Engineer: One aspartate on the target meets a lysine, a tyrosine and a leucine from our 72-residue minibinder. The target is a bacterial UDP-4-amino-4,6-dideoxy-N-acetyl-beta-L-altrosamine N-acetyltransferase.

Target sequence: MKLRPMIEDDLLKVLEWRNAPEVRRNMYSSHEITENEHFQWFKKIENDKTTVWLIFSNEKDEECGVVYFTNYSPDGGNVFWGFYAAPDAARGVGTKMEYAALEYAFSELRVHKLNCEVLSSNSAVINLHKKCGFEQEGCFRDFHLTGSSYEDVVRLGILENEWRDMSDTVLERITARMSP

Starting binder: SDEEEVEALIAAAKKENIRLFVAIALRLAKRYGPRAYEEVRAVLIRYANGEVSDREMMKEAVKILRRGKKAR

Computed backbone of the complex, before any changes:
């Protein structure tokens, strides 16, 4: 469960993950991203101190996902986050990525609160967040157009002290899954 | 009691019941103090990162807990 900064050499692999159908349908921007768009995006985020983009590696040192933070301010106390896994990533990778992200948010970024927004149809991710200690704080009705229909967006948040209370439980789950 | 939990810890290790072992180890480490807790947690993170085997993790955690018990 390791996070490192995304670098330019990662971009083609990351693009392949991001454009996988199951990843795209759960993102606000669900269109297929071109290589030019992706590289232009990376040039922008390199200079943007309010975002952090990280590559996740599993216990076998396989790079298999992206963890990102947005709206970061050293003085603000709040940050938003999201993630996506490589489409061939092993089962349970989401819990490992979330543990790593929560540790990063509260130990490296030292924020007070971590926030996310999830399409209402993505019940698997909403449930994962709740099992890791996130609390639903809002539902924004018909906030996202998915193809020809609208869906709600769920807002969740977790405070630093709530994570400290939950982190051992999540770590127990992760270590239990490492046994065959 | 601490004795009962140490016995349960060792039994979990012998059965290679990782979930039970980790739960007991974290409870004991918290009871023994922040140094023992930090050291056990660090071993579990190394295990979660694939840096140590099941048996290495359990052996290291037991060593840390034995030191933590004696220091109390």

Analyst: That is Asp168, in a largely helical site facing binder helices 2 and 3. Here Met1, Lys2 and residues numbered 59 upward are the target's; the rest are the binder's. All structures and binding effects are computed predictions, not measurements.

Engineer: What about Gly50→Ser/Glu51→Asn, in a binder loop? Gly50 grazes Glu59 and Met178, while Glu51 forms a salt bridge with Lys2.

Analyst: Predicted affinity falls sharply, and no reliable complex emerges. Losing the charge pair or glycine's backbone freedom could be responsible.

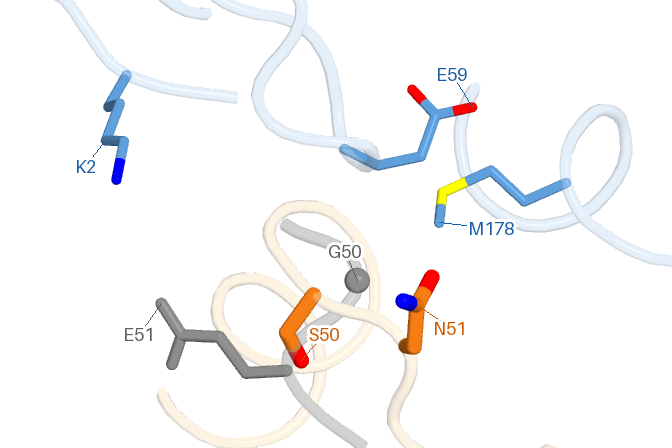
Gly50→Ser/Glu51→Asn near Lys2, Glu59 and Met178, with old side chains gray, new ones orange and target residues blue. In every panel, a dashed line is a polar contact in that particular model; the discussion ignores those that don't recur across predictions.

Engineer: And Val22→Ile/Glu51→Gln? Val22, on helix 2, rests against Glu172, and Glu51 pairs with Lys2.

Analyst: Predicted binding is much weaker, with the placement uncertain. Both candidates neutralize Glu51, suggesting its charge helps, though neither isolates it.

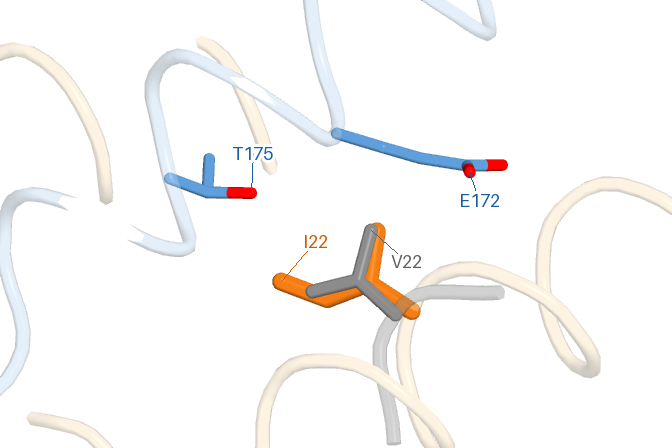
Val22→Ile with Glu172 and Thr175.

Engineer: Take Ile18→Val/Leu44→Val. Ile18, on helix 2, brushes Thr175 and Ser179; Leu44, on helix 3, sits against Leu171.

Analyst: This outperforms the start in silico and becomes the working design. Both valines keep those partners. Val22 gains Thr175, and Arg19 reaches Glu172 while approaching the like-charged Arg173. Smaller side chains may let the helices settle closer, but the credit cannot be divided.

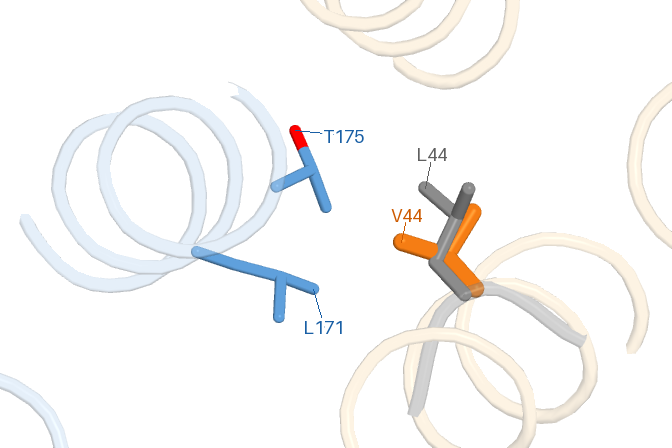
Leu44→Val with Leu171 and Thr175.

Engineer: From there, Val44→Leu/Ala48→Lys? Val44 touches Leu171; Ala48, also on helix 3, skims Met1, Glu59, Leu171, Ile174 and Met178.

Analyst: The predicted effect is strongly negative, leaving no dependable pose. The starting design accommodates Leu44, so I suspect the long, charged lysine in mostly nonpolar surroundings.

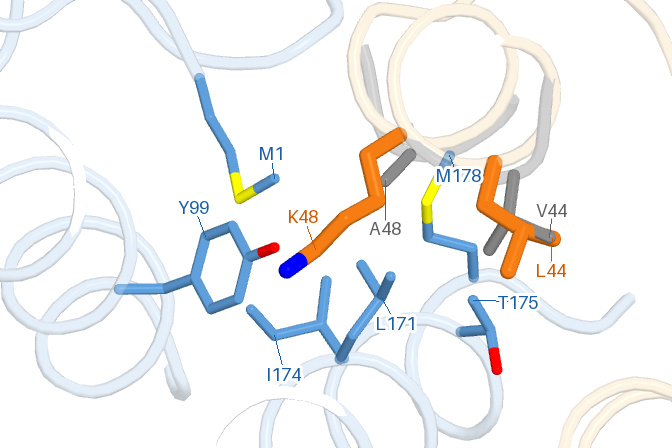
Ala48→Lys/Val44→Leu laid onto the earlier pose, with Met1, Leu171, Ile174 and Met178.

Engineer: How does Tyr47→Val/Gly50→Tyr fare? Tyr47, on helix 3, covers Thr175 and Met178, and Gly50 lies near Glu59 and Met178.

Analyst: It underperforms badly in silico, without a settled binding position. Valine may cover too little surface, or tyrosine may not suit the loop.

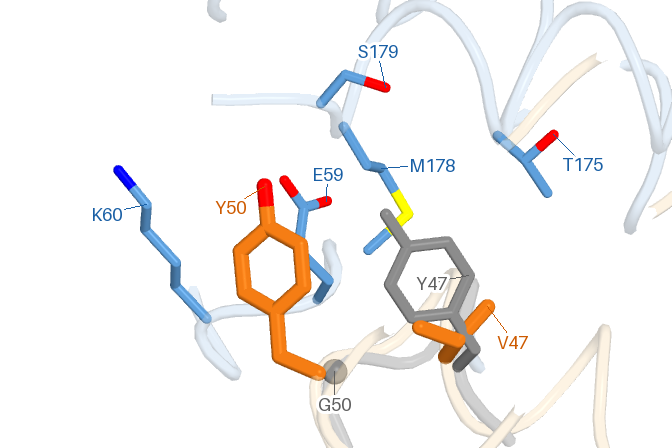
Tyr47→Val/Gly50→Tyr laid onto the earlier pose, with Glu59, Thr175 and Met178.

Engineer: Consider Val44→Ala/Tyr47→Arg, where valine meets Leu171 and tyrosine meets Thr175 and Met178.

Analyst: Predicted affinity falls. Both replacements retain their partners, but Val22 loses Thr175. Alanine and a flexible arginine probably offer poorer nonpolar packing.

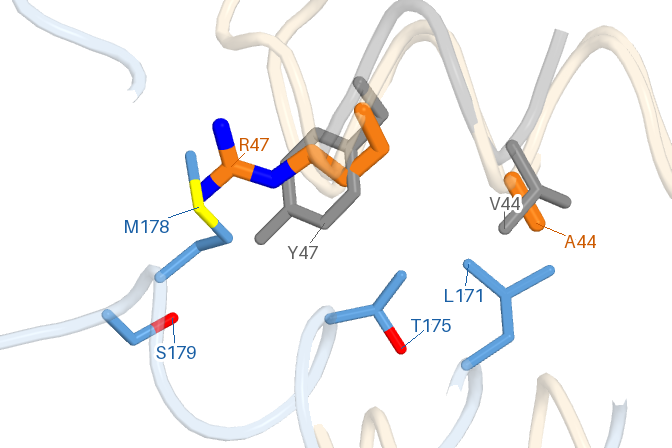
Tyr47→Arg/Val44→Ala with Leu171, Thr175 and Met178.

Engineer: What of Val18→Ile/Tyr37→Phe? Val18 lightly touches Thr175 and Ser179. Tyr37, on helix 3, leans on Asp168 and hydrogen-bonds to it.

Analyst: Predicted binding is far weaker, and the docking is unresolved. Since the start tolerates Ile18, the likelier cause is removing the hydroxyl that bonds to Asp168.

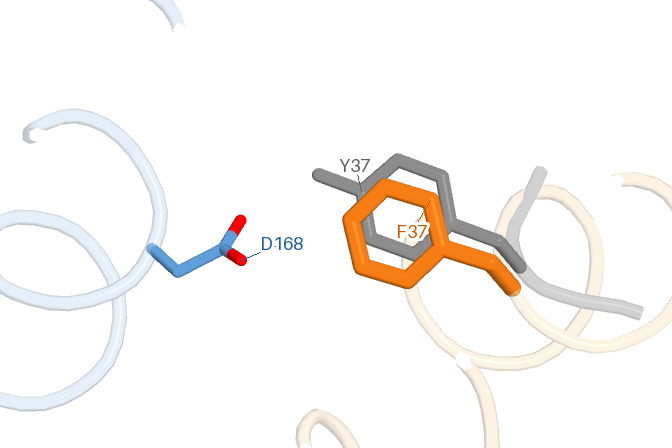
Tyr37→Phe beside Asp168.

Engineer: And Arg19→Glu/Ile45→Phe? Arg19, on helix 2, contacts Glu172, Arg173 and Ala176; Ile45, on helix 3, contacts Leu171.

Analyst: The predicted effect is negative and large. Glu19 keeps only Ala176, Phe45 trades Leu171 for Met1 and Tyr99, and Val22 loses Thr175. Glu172 may repel the new acid, and the ring may fit poorly beside Leu171.

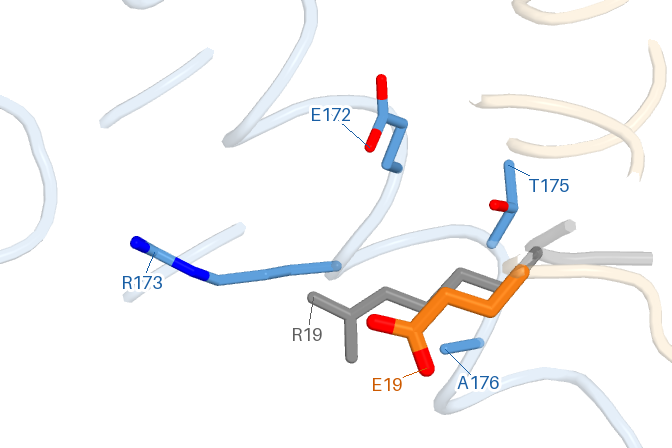
Arg19→Glu with Glu172, Arg173 and Ala176.

Engineer: Suppose Val22→Leu/Arg41→Trp. Val22 lies against Glu172 and Thr175, while Arg41, on helix 3, forms a salt bridge with Glu103.

Analyst: Predicted affinity falls steeply, with no trustworthy arrangement. Tryptophan cannot replace the charge pair, and leucine may add crowding.

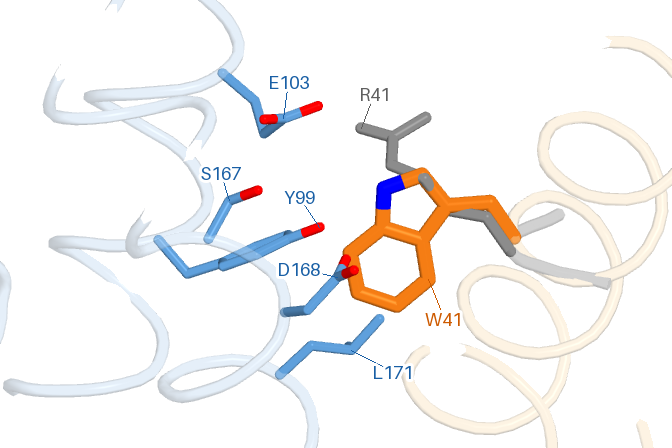
Arg41→Trp laid onto the earlier pose, with Tyr99, Glu103 and Asp168.

Engineer: What about the conservative Val22→Ile/Val44→Leu? These valines touch Glu172 and Thr175, and Leu171, respectively.

Analyst: It underperforms by a wide margin in silico and finds no convincing pose. Each change adds just one carbon, suggesting a tight fit against this target helix.

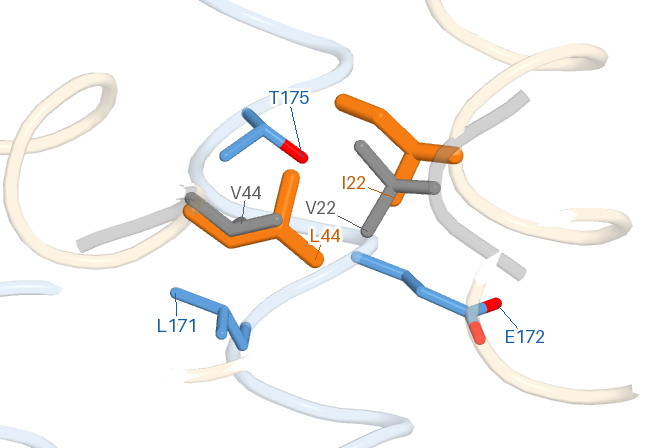
Val22→Ile/Val44→Leu with Leu171, Glu172 and Thr175.

Engineer: Then Leu26→Met/Ala48→Met? Leu26, on helix 2, rests on Asp168; Ala48 skims the patch around Met1 and Ile174.

Analyst: Predicted binding is much weaker, and the interface cannot be placed reliably. As with lysine, position 48 may lack room, although Met26 could contribute.

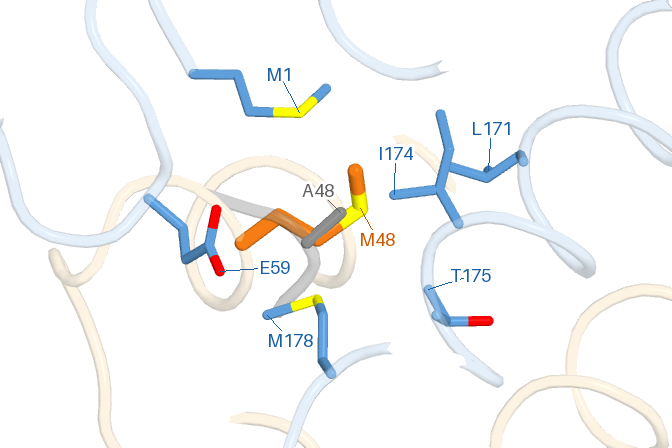
Ala48→Met with Met1, Leu171, Ile174 and Met178.

Engineer: How about Leu26→Phe/Arg41→Glu, replacing the leucine against Asp168 and the arginine paired with Glu103?

Analyst: Predicted affinity falls heavily. Phe26 reaches Asp168 and Leu171, and Arg19 gains a salt bridge with Glu172. However, Glu41 merely grazes Ser167 and Leu171, and Ile45 loses Leu171. Reversing the charge near Glu103 plausibly outweighs the gains.

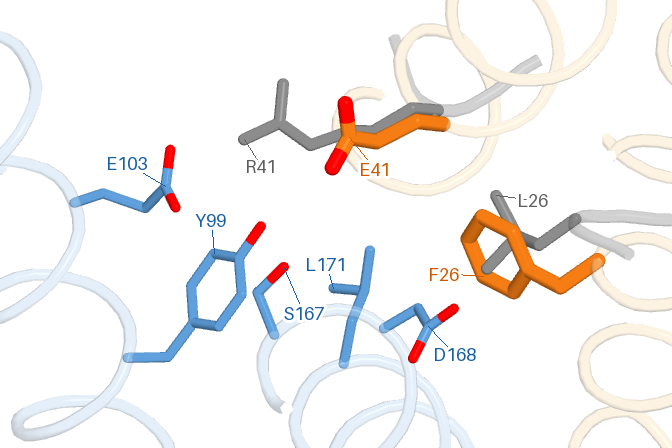
Arg41→Glu/Leu26→Phe with Glu103, Ser167, Asp168 and Leu171.

Engineer: Arg41→Lys/Ile45→Arg keeps a positive charge at 41. How does it compare with Arg41 on Glu103 and Ile45 on Leu171?

Analyst: The predicted effect is strongly negative. Lys41 only brushes Tyr99, Ser167, Asp168 and Leu171, while Arg45 takes over the Glu103 bridge and still touches Leu171. Apparently the bridge alone is insufficient; its geometry or isoleucine's packing may matter.

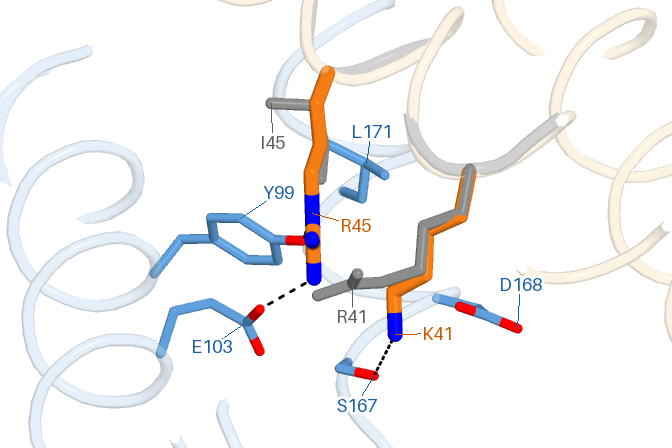
Arg41→Lys/Ile45→Arg with Tyr99, Glu103, Asp168 and Leu171.

Engineer: And Val22→Ile/Ile45→Arg? Val22 contacts Glu172 and Thr175, and Ile45 contacts Leu171.

Analyst: This greatly underperforms in silico, with no credible docking. Every enlargement at 22 accompanies that result, suggesting crowding, though always alongside another change.

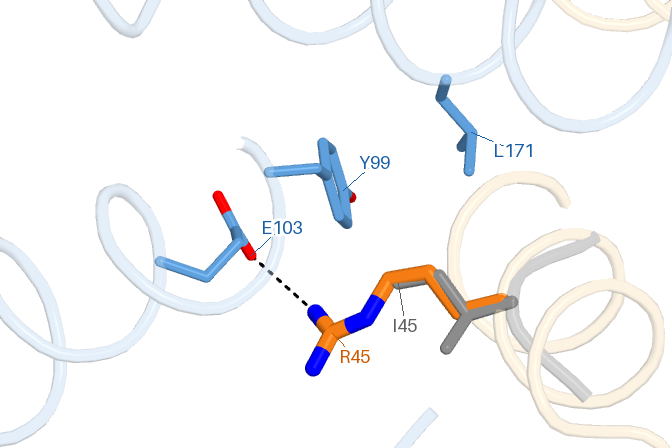
Ile45→Arg with Tyr99, Glu103 and Leu171.

Engineer: What about Ala23→Pro/Asp54→Ser? Ala23, on helix 2, touches Glu172; Asp54, on helix 4, has no lasting target contact.

Analyst: Predicted affinity rises sharply, making this the working design. Pro23 keeps Glu172, and Ser54 remains uninvolved. Val18 now packs against Thr175, which Val22 releases, and Arg19 leaves Glu172 and Arg173. These shifts do not clearly explain the gain. Proline might reshape its helix, or removing Asp54 might ease repulsion from this acidic site.

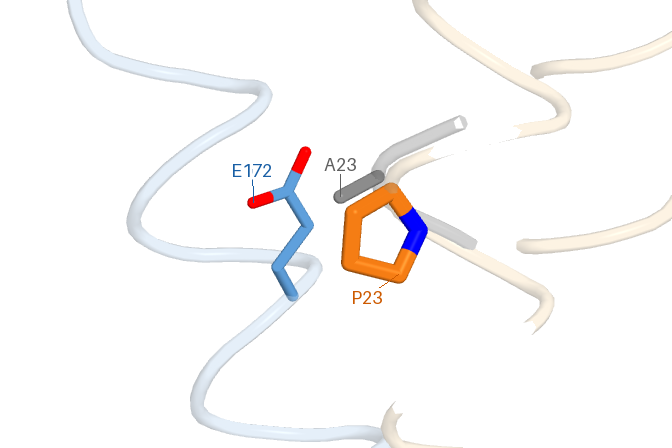
Ala23→Pro beside Glu172.

Engineer: On that design, Lys30→Ala/Arg41→Glu? Lys30, on helix 2, forms a salt bridge with Asp168, as Arg41 does with Glu103.

Analyst: Predicted binding is far weaker, with no well-defined complex. Both charge pairs are removed, and the added acid probably repels Glu103.

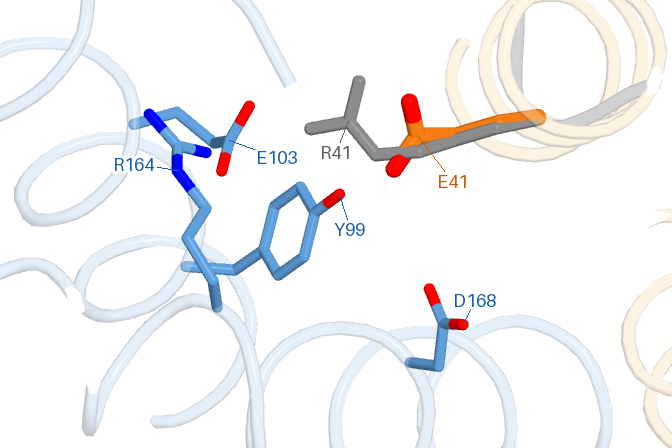
Arg41→Glu laid onto the earlier pose, with Tyr99, Glu103 and Asp168.

Engineer: Which design is best overall?

Analyst: The one carrying Ile18→Val/Ala23→Pro/Leu44→Val/Asp54→Ser. Its interface is confidently modelled, and predicted binding is much stronger than at the start.

Final binder: SDEEEVEALIAAAKKENVRLFVPIALRLAKRYGPRAYEEVRAVVIRYANGEVSSREMMKEAVKILRRGKKAR

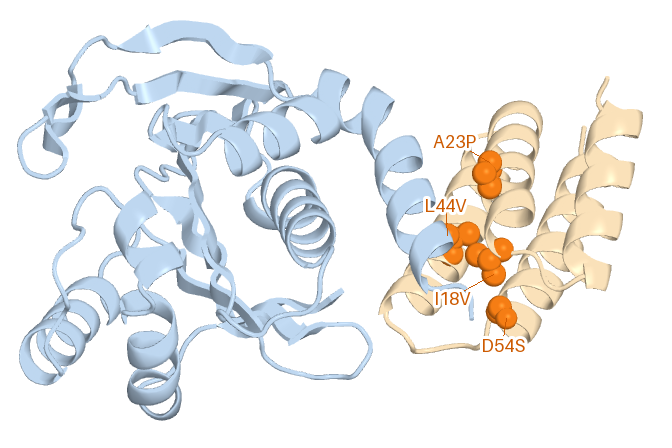
The final complex, with the target pale blue, the binder pale orange and side chains differing from the start as orange spheres.

Engineer: So what does this target want from a binder?

Analyst: The predictions favor polar partners for its acids: Arg41 for Glu103, and Lys30 and the Tyr37 hydroxyl for Asp168, with Leu26 alongside. They favor compact nonpolar side chains along the target helix: Val18 at Thr175 and Ser179, Val22 and Pro23 at Glu172, and Val44 and Ile45 at Leu171. Tyr47 covers Thr175 and Met178, Arg19 rests on Ala176, and Asn49 hydrogen-bonds to the Met1 backbone.

They argue against extra bulk at 22 or 48, acids at 19 or 41, and disturbing Gly50 or Glu51. Because every candidate pairs two changes, including Pro23 with Ser54, each single-position preference remains an inference.